Nanobody design against a DUF465 domain-containing protein

An alanine sits at the heart of the site on this target, a DUF465 domain-containing protein from Hyphomicrobiales. Its methyl group lies on a helical face where all three CDR loops of the starting nanobody meet, with mixed nonpolar and polar residues to one side and charged ones to the other. All structures and binding effects described here are computed predictions, not experimental measurements.

Target sequence: MSLSSHDLVEEFPGQAEQIRDLAAADLHFSNAVAAYTEVNREVLRIESEMEPASDEYLETLKKKRLRHLDEIHEKLLRQRHTGT

Starting nanobody: QVQLQESGGGLVQAGGSLRLSCAASGRTDSTTFMGWFRQAPGKEREFVATIIVSLGFAYYTDSVKGRFTISRDNAKNTVYLQMNSLKPDDTAVYYCAAIKSVYGGSNEPEAYNYWGQGTQVTVSS

In silico complex, binder last:
């Protein structure tokens, strides 16, 4: 299993421009993108052993990351269904 | 413990351009948003633009969309506001601001932890 950076662009291949455009139009979406990015940076610091953390805390962060990712995904799907 | 210093303000004719800069120093490594606000005489401070520092994704108030561009140079810890097609209504003191938390709206001044001293932009007709 390869290690993934969980970079937002890697999670949504080919959709970087759509994400940028939606963040520019929807402040709530912009906040969700920032929240994902910050949680992912913390997870990566812990997994790289730059910061100590319990397994339970790391698991909590990964769940938070997944919740933000799901929110972003749902918003992207809605825009695709409502586009002309 | 972040210090912000704006520059680039001045007097410009309507239709002209200015570029504002905001240099950040101190503990800048965890700043989530940086943005610009403005305050005209007798009015409340209003949101102009914000940028997600790590991604460079921007959000603008409606009145400046298409005319202003916010950007960041990560190597310099500096955020810019390129202001084109300036109008007299853009006359204000422009403030740079930064936050470390994503809680609350990035368009609300109360969400911002750090503020610059402001730079005057005057647009003559």
């Amino acid at each position: 299993m390869s290690l993934s950076s969980h970079d937002l662009v890697e999670e949504f291949p080919g959709q970087a421009e759509q994400i940028r455009d939606l963040a520019a139009a929807d402040l709530h979406f912009s906040n969700a993108v920032a929240a994902y990015t910050e949680v992912n940076r913390e997870v990566l610091r812990i997994e790289s052993e730059m910061e100590p953390a319990s397994d339970e805390y790391l698991e909590t962060l990964k769940k938070k990351r997944l919740r933000h990712l799901d929110e972003i995904h749902e918003k992207l799907l809605r825009q695709r269904h409502t586009g002309t | 413990q972040v210090q912000l210093q704006e520059s680039g303000g001045g007097l410009v004719q309507a239709g002209g351009s200015l570029r504002l800069s905001c240099a950040a120093s101190g503990r800048t490594d965890s700043t989530t948003f940086m943005g610009w606000f403005r305050q005209a005489p007798g009015k409340e401070r209003e949101f102009v633009a914000t940028i997600i520092v790590s991604l460079g994704f921007a959000y603008y108030t409606d009145s400046v969309k298409g005319r202003f561009t916010i950007s960041r140079d990560n190597a310099k810890n500096t955020v810019y506001l390129q202001m084109n097609s300036l109008k007299p209504d853009d006359t204000a003191v422009y403030y740079c601001a930064a936050i470390k938390s994503v809680y609350g709206g990035s368009n609300e001044p109360e969400a911002y932890n750090y503020w610059g001293q402001g730079t005057q932009v005057t647009v003559s007709s």

Numbering is sequential along each chain, with no antibody scheme. The central alanine is the target's A34. Each variant is made from the best design so far and compared with it.

The first change is I52V in the binder's CDR2, where isoleucine packs against target V33 and A34. For this variant, predicted association with the target is less favorable than for the starting design. No reliable bound structure emerges. Valine is a carbon shorter and may fail to reach these small side chains.

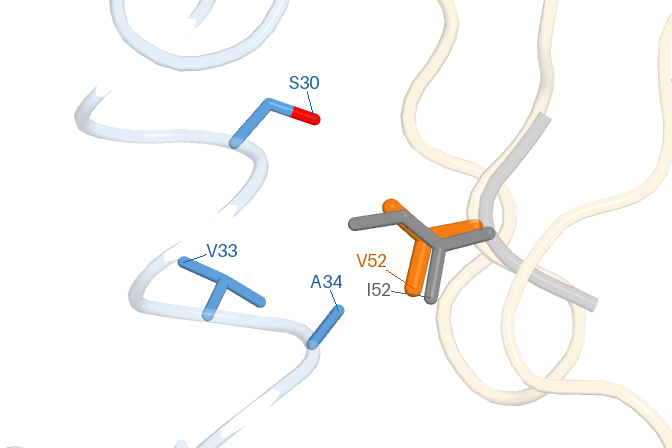
I52V near target S30, V33 and A34, with the old side chain gray, the new one orange and target residues blue. Here and below, any dashes link polar atoms that lie close in one sampled model; a bond that most other predictions lack is treated as absent in the text.

F57Q in CDR2 comes with S106L in CDR3. The phenylalanine rests on target I19, R20 and A23, while the serine grazes L27 and N31. The calculations indicate that the pair disfavors complex formation. The binder's position becomes uncertain, and either lost aromatic packing or the bulkier leucine could be responsible.

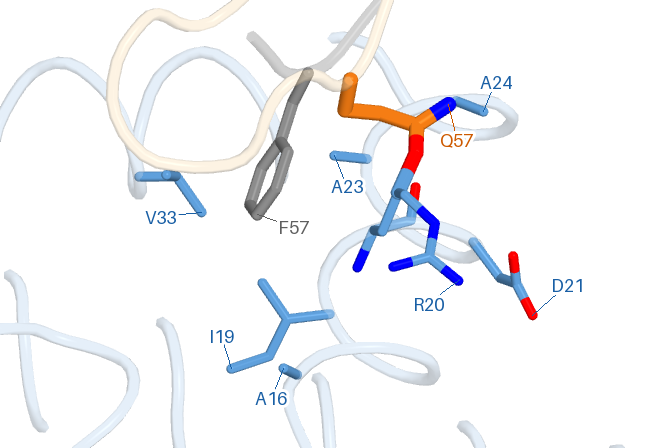
F57Q near target I19, R20, A23 and A24.

Y59W and Y103Q replace a CDR2 tyrosine lying against target A24, D26 and L27 and a CDR3 tyrosine hydrogen-bonded to target K64. Set against the starting design, the variant's predicted binding is inferior. It has no dependable placement. Tryptophan may fit poorly or glutamine may miss K64, but the effects cannot be separated.

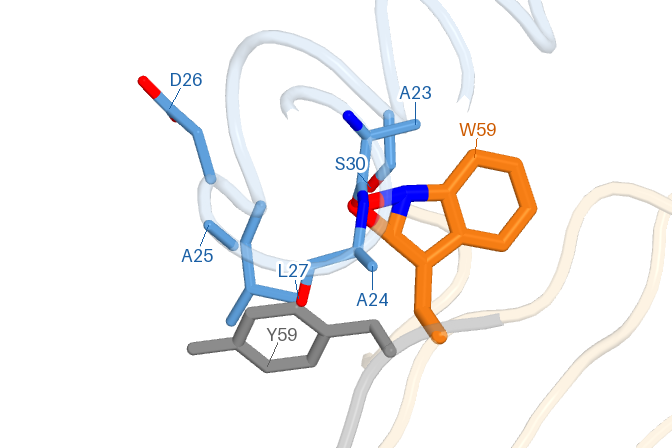
Y59W near target A24, D26 and L27.

Y59H alone alters that same contact with target A24, D26 and L27. It makes for a worse predicted binder, with no settled binding mode. A smaller, more polar ring probably covers the alanine and leucine less well.

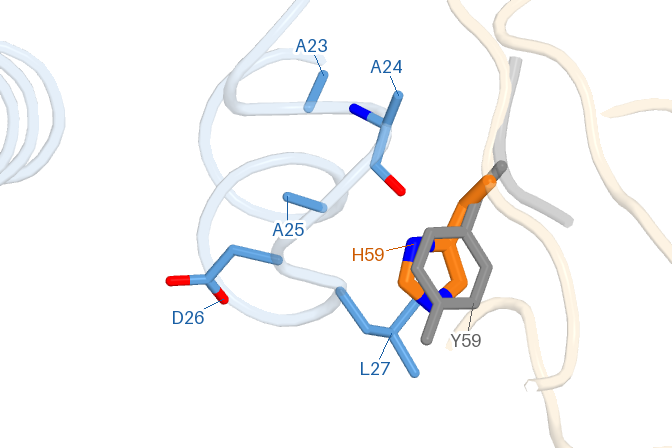
Y59H near target A24, D26 and L27.

L55I in CDR2 and G104D in CDR3 change residues that only brush the target, at V33 and T37 and at N31 respectively. With both, the binder is expected to bind about as before. The modelled complex is too uncertain to interpret, and neither change is kept.

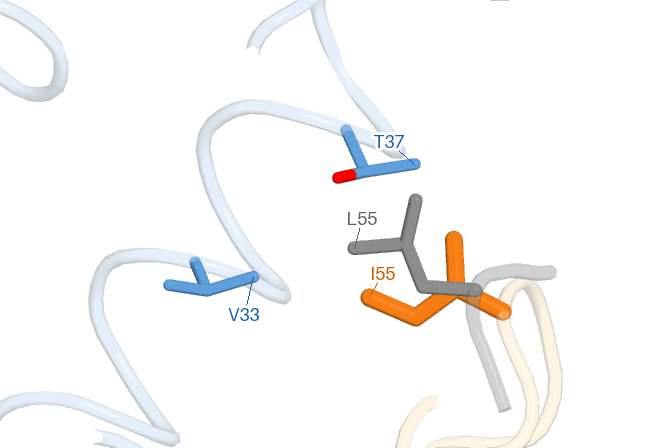
L55I near target V33 and T37.

F33L replaces the CDR1 ring that packs on target A34. Applied to this binder, it is predicted to be highly beneficial for binding. Leucine still contacts A34, and binder T32 gains packing on target T37, while binder F57 loses A23 and V102 loses A35. The smaller hydrophobic side chain plausibly lets the loops seat better on the helix. This becomes the best design so far.

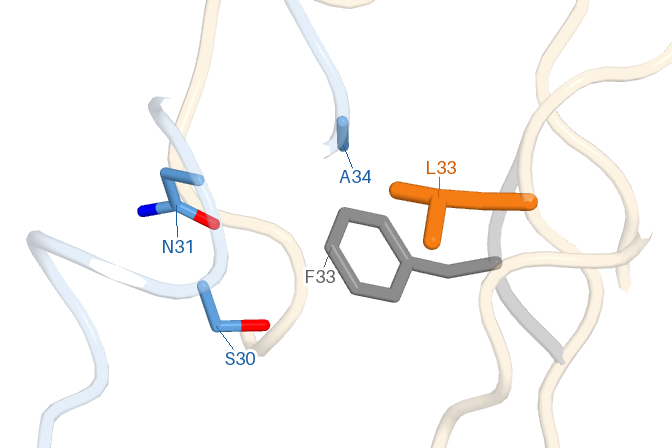
F33L near target S30, N31 and A34.

N107Y changes a CDR3 asparagine resting on target L27. For the binder carrying it, predicted association is on par with the best design so far. Tyrosine also rests on L27, and binder T32 gains a hydrogen bond to target E38. These contacts bring no evident advantage, so asparagine stays.

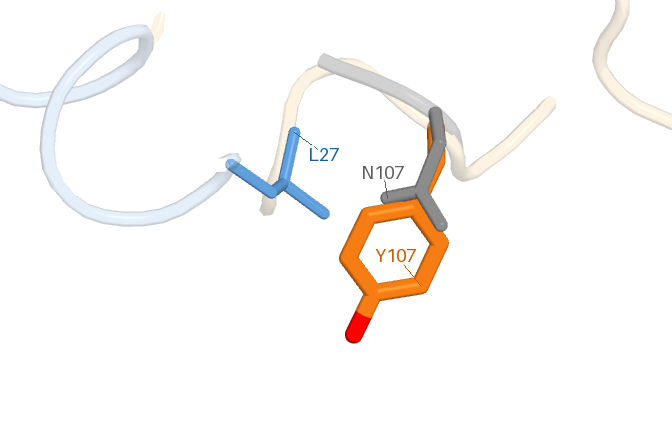
N107Y beside target L27.

F57N acts alone on the ring that now packs against target I19 and R20. The calculations indicate that it strongly disfavors complex formation, and they yield no trustworthy pose. A short amide is probably a poor substitute for a ring covering isoleucine and the hydrocarbon stem of arginine.

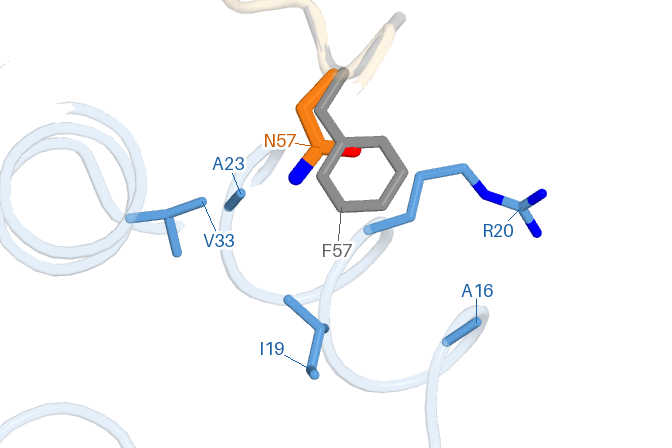
F57N near target I19, R20 and A23, with the variant laid onto the earlier design's pose.

L33D puts an acid in place of the leucine on target A34. Compared with the best design so far, its predicted binding is far inferior. No convincing complex forms in the model, likely because a carboxylate would give up water to face a methyl group that cannot compensate it.

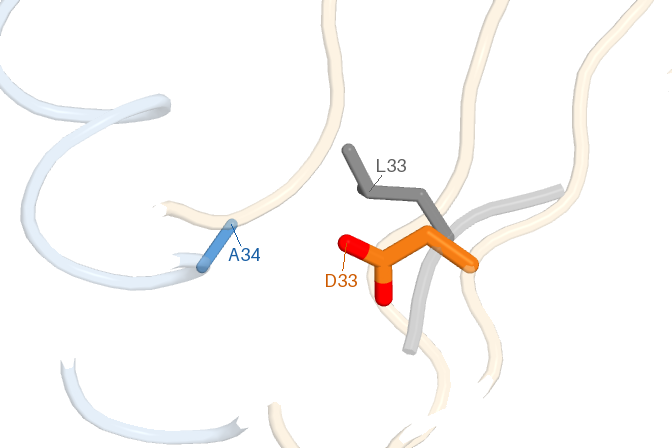
L33D beside target A34, with the variant laid onto the earlier design's pose.

K100Y and S106P both fall in CDR3. The lysine skims target E38, and the serine now makes backbone and side-chain hydrogen bonds to target N31. Together they make for a worse predicted binder. Tyrosine likewise skims E38, while proline holds no lasting contact. Proline has neither a hydroxyl nor a backbone NH, so the lost bonds are a likely cause, though K100Y may contribute.

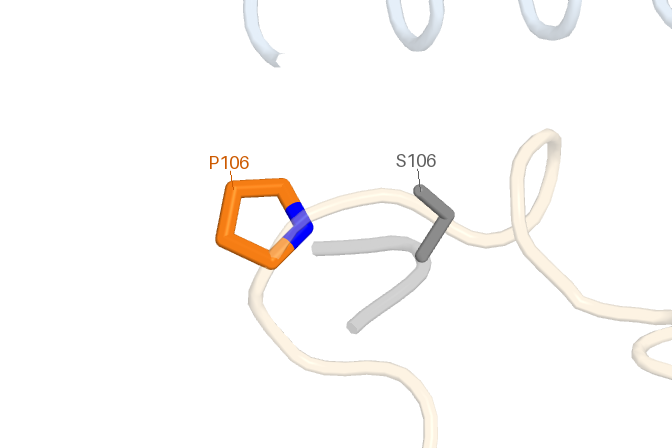
S106P, with the old binder laid onto the new pose and no target residue close enough to be drawn.

K100V and S101R change the same lysine and its neighbor, a serine hydrogen-bonded to target E38. With these, the binder is expected to bind more readily. Valine remains marginal to E38, whereas arginine packs against it and forms a salt bridge. Packing on target T37 passes from binder T32 to L55. The charge pair is an attractive explanation, although neither change is tested alone. Both join F33L in the best design so far.

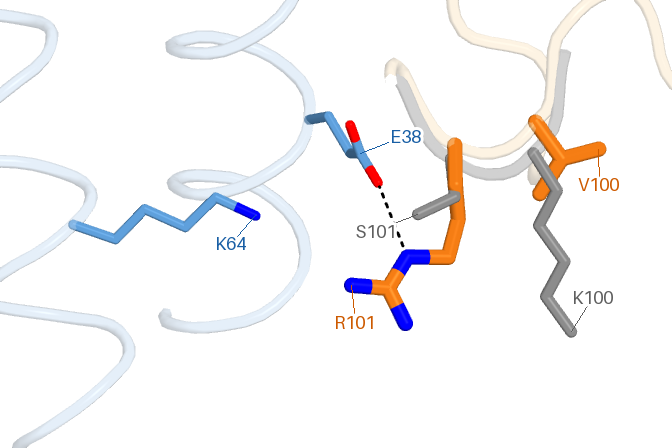
K100V and S101R near target E38 and K64.

L55R and F57W alter the CDR2 residues packed on target T37 and on I19 and R20. Applied together, they are predicted to be very detrimental to binding. The model cannot place the binder with confidence. Arginine puts a charge into a packing contact and tryptophan may be too large, and either could account for the loss.

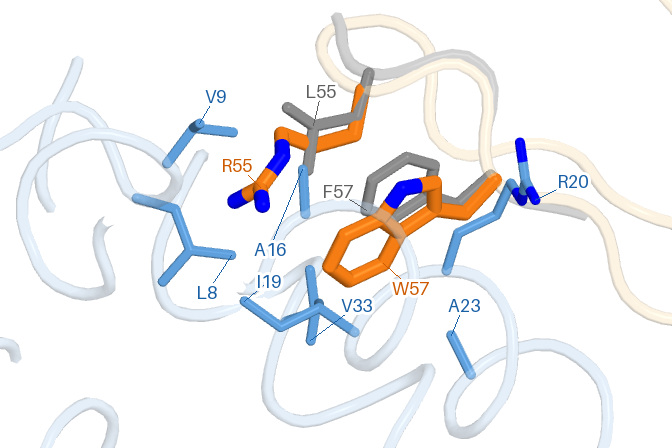
L55R and F57W in the region of target I19, R20 and V33, with the variant laid onto the earlier design's pose.

F57V and Y59R replace the rings on target I19 and R20 and on A24 and L27. For this variant, predicted association is much less favorable than for the best design so far. Its docking is unresolved. Losing both flat surfaces probably weakens CDR2's hold, though the share of each is unknown.

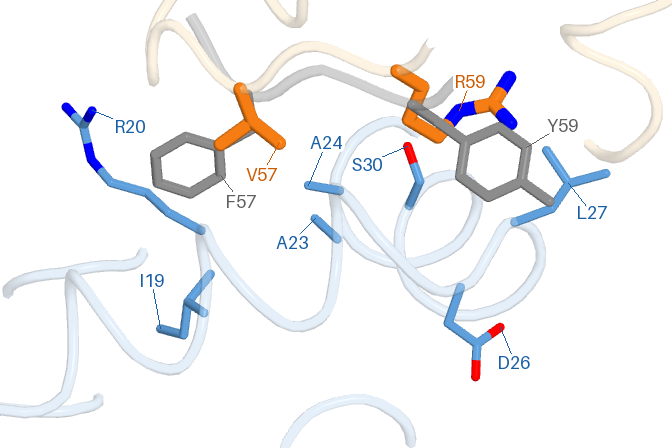
F57V and Y59R near target I19, R20, A24 and L27.

S106Y changes only the serine hydrogen-bonded to target N31. The calculations indicate that it strongly disfavors complex formation, leaving no reliable arrangement. Tyrosine keeps a hydroxyl but carries it much farther out. Together with the leucine and proline variants, this suggests that the position needs a small polar residue.

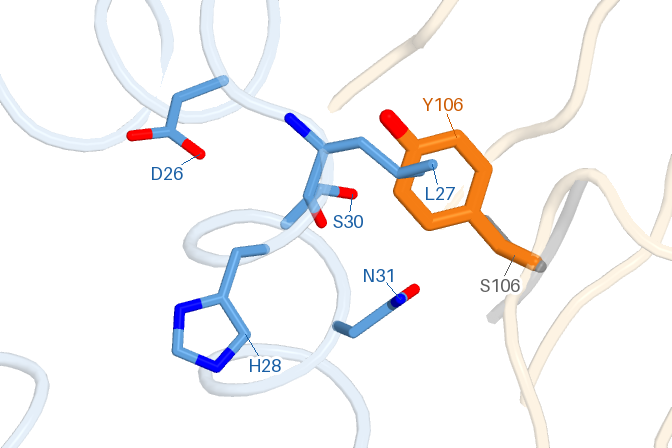
S106Y near target L27, H28 and N31, with the variant laid onto the earlier design's pose.

L33F returns the original ring to the position on target A34, now alongside V100 and R101. Set against the best design so far, its predicted binding is far inferior, and the pose is no longer well defined. The preference for leucine thus holds with both versions of CDR3, consistent with limited room over A34.

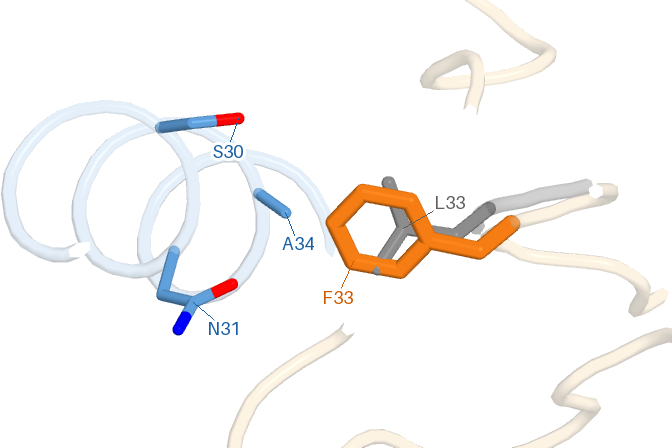
L33F near target S30, N31 and A34.

S30Q and T32Q lie in the binder's CDR1. The serine lightly touches target R41, while the threonine packs on A34 and E38 and hydrogen-bonds to R41. The pair makes for a worse predicted binder. Q30 stays peripheral, Q32 keeps only the E38 packing, and binder L55 loses target T37. The lost contacts point toward T32Q, without isolating it.

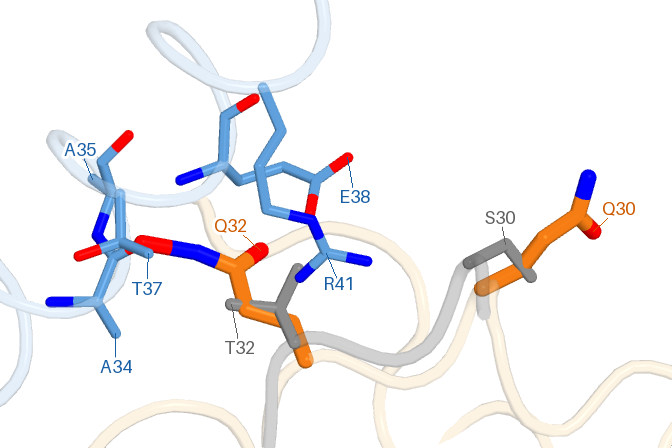
S30Q and T32Q near target A34, T37, E38 and R41.

T32H alone replaces that threonine, with its contacts to target A34, E38 and R41. With this change, the binder is expected to bind far less readily. No credible bound structure is obtained. Histidine, like glutamine, probably cannot reproduce threonine's compact pairing of a methyl for packing and a hydroxyl for hydrogen bonding.

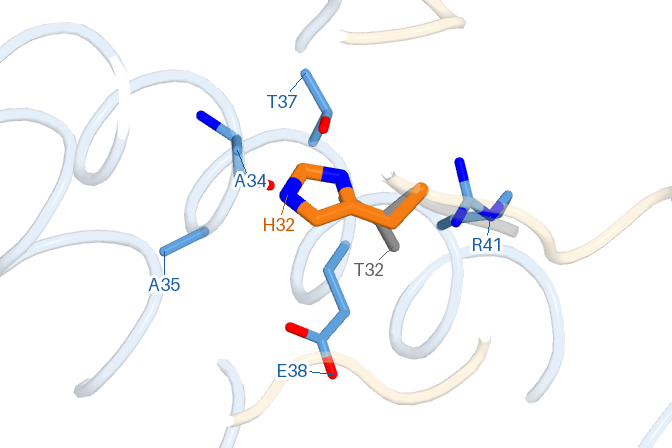
T32H near target A34, E38 and R41, with the variant laid onto the earlier design's pose.

G105L changes a CDR3 glycine that hardly reaches target N31. Applied to this binder, it is predicted to be beneficial for binding. Leucine packs against target L27, H28 and N31, apparently covering surface that glycine leaves unused. The change is kept.

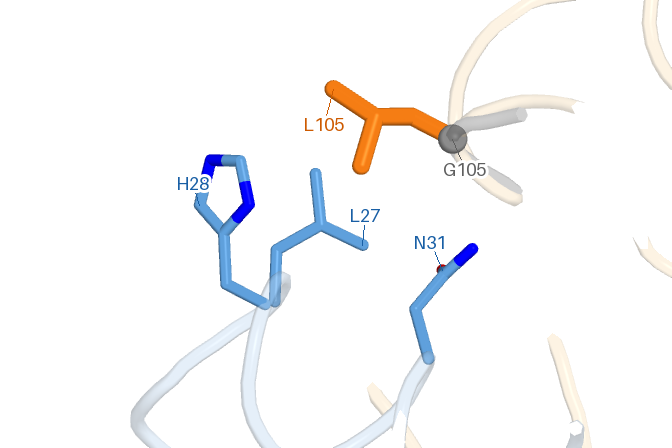
G105L beside target L27, H28 and N31.

The best design overall carries F33L, K100V, S101R and G105L. It is predicted to bind far better than the starting nanobody, and its interface is modelled with confidence.

Final nanobody: QVQLQESGGGLVQAGGSLRLSCAASGRTDSTTLMGWFRQAPGKEREFVATIIVSLGFAYYTDSVKGRFTISRDNAKNTVYLQMNSLKPDDTAVYYCAAIVRVYGLSNEPEAYNYWGQGTQVTVSS

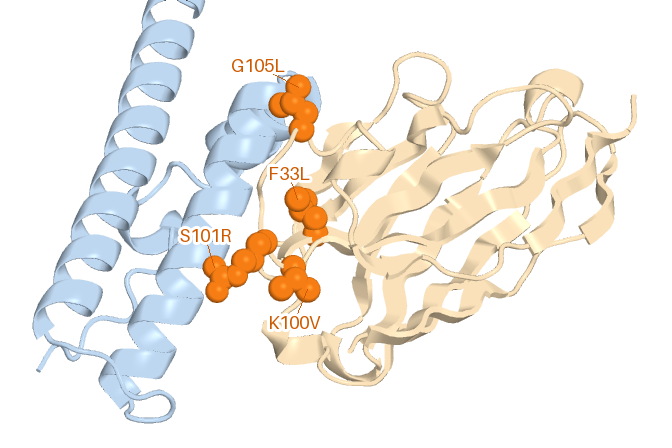
The final complex, with the target pale blue, the binder pale orange and side chains that differ from the start as orange spheres.

The predictions favor medium-sized aliphatic side chains around the target's V33 and A34, supplied by binder L33 and I52 and flanked by V102. They favor retaining F57 over target I19 and R20 and Y59 over A24, D26 and L27, and placing leucine at binder position 105 against L27, H28 and N31. The polar contacts suit compact residues, with binder S106 bonding to target N31 and T32 to R41. At the acidic end, they favor binder R101, introduced together with V100, which in the final model forms salt bridges with target E38 and E42.

The changes to avoid, on these predictions, are a phenyl ring or an acid at binder position 33, shortening I52, smaller polar replacements for F57 or Y59, and added bulk at 32 or 106.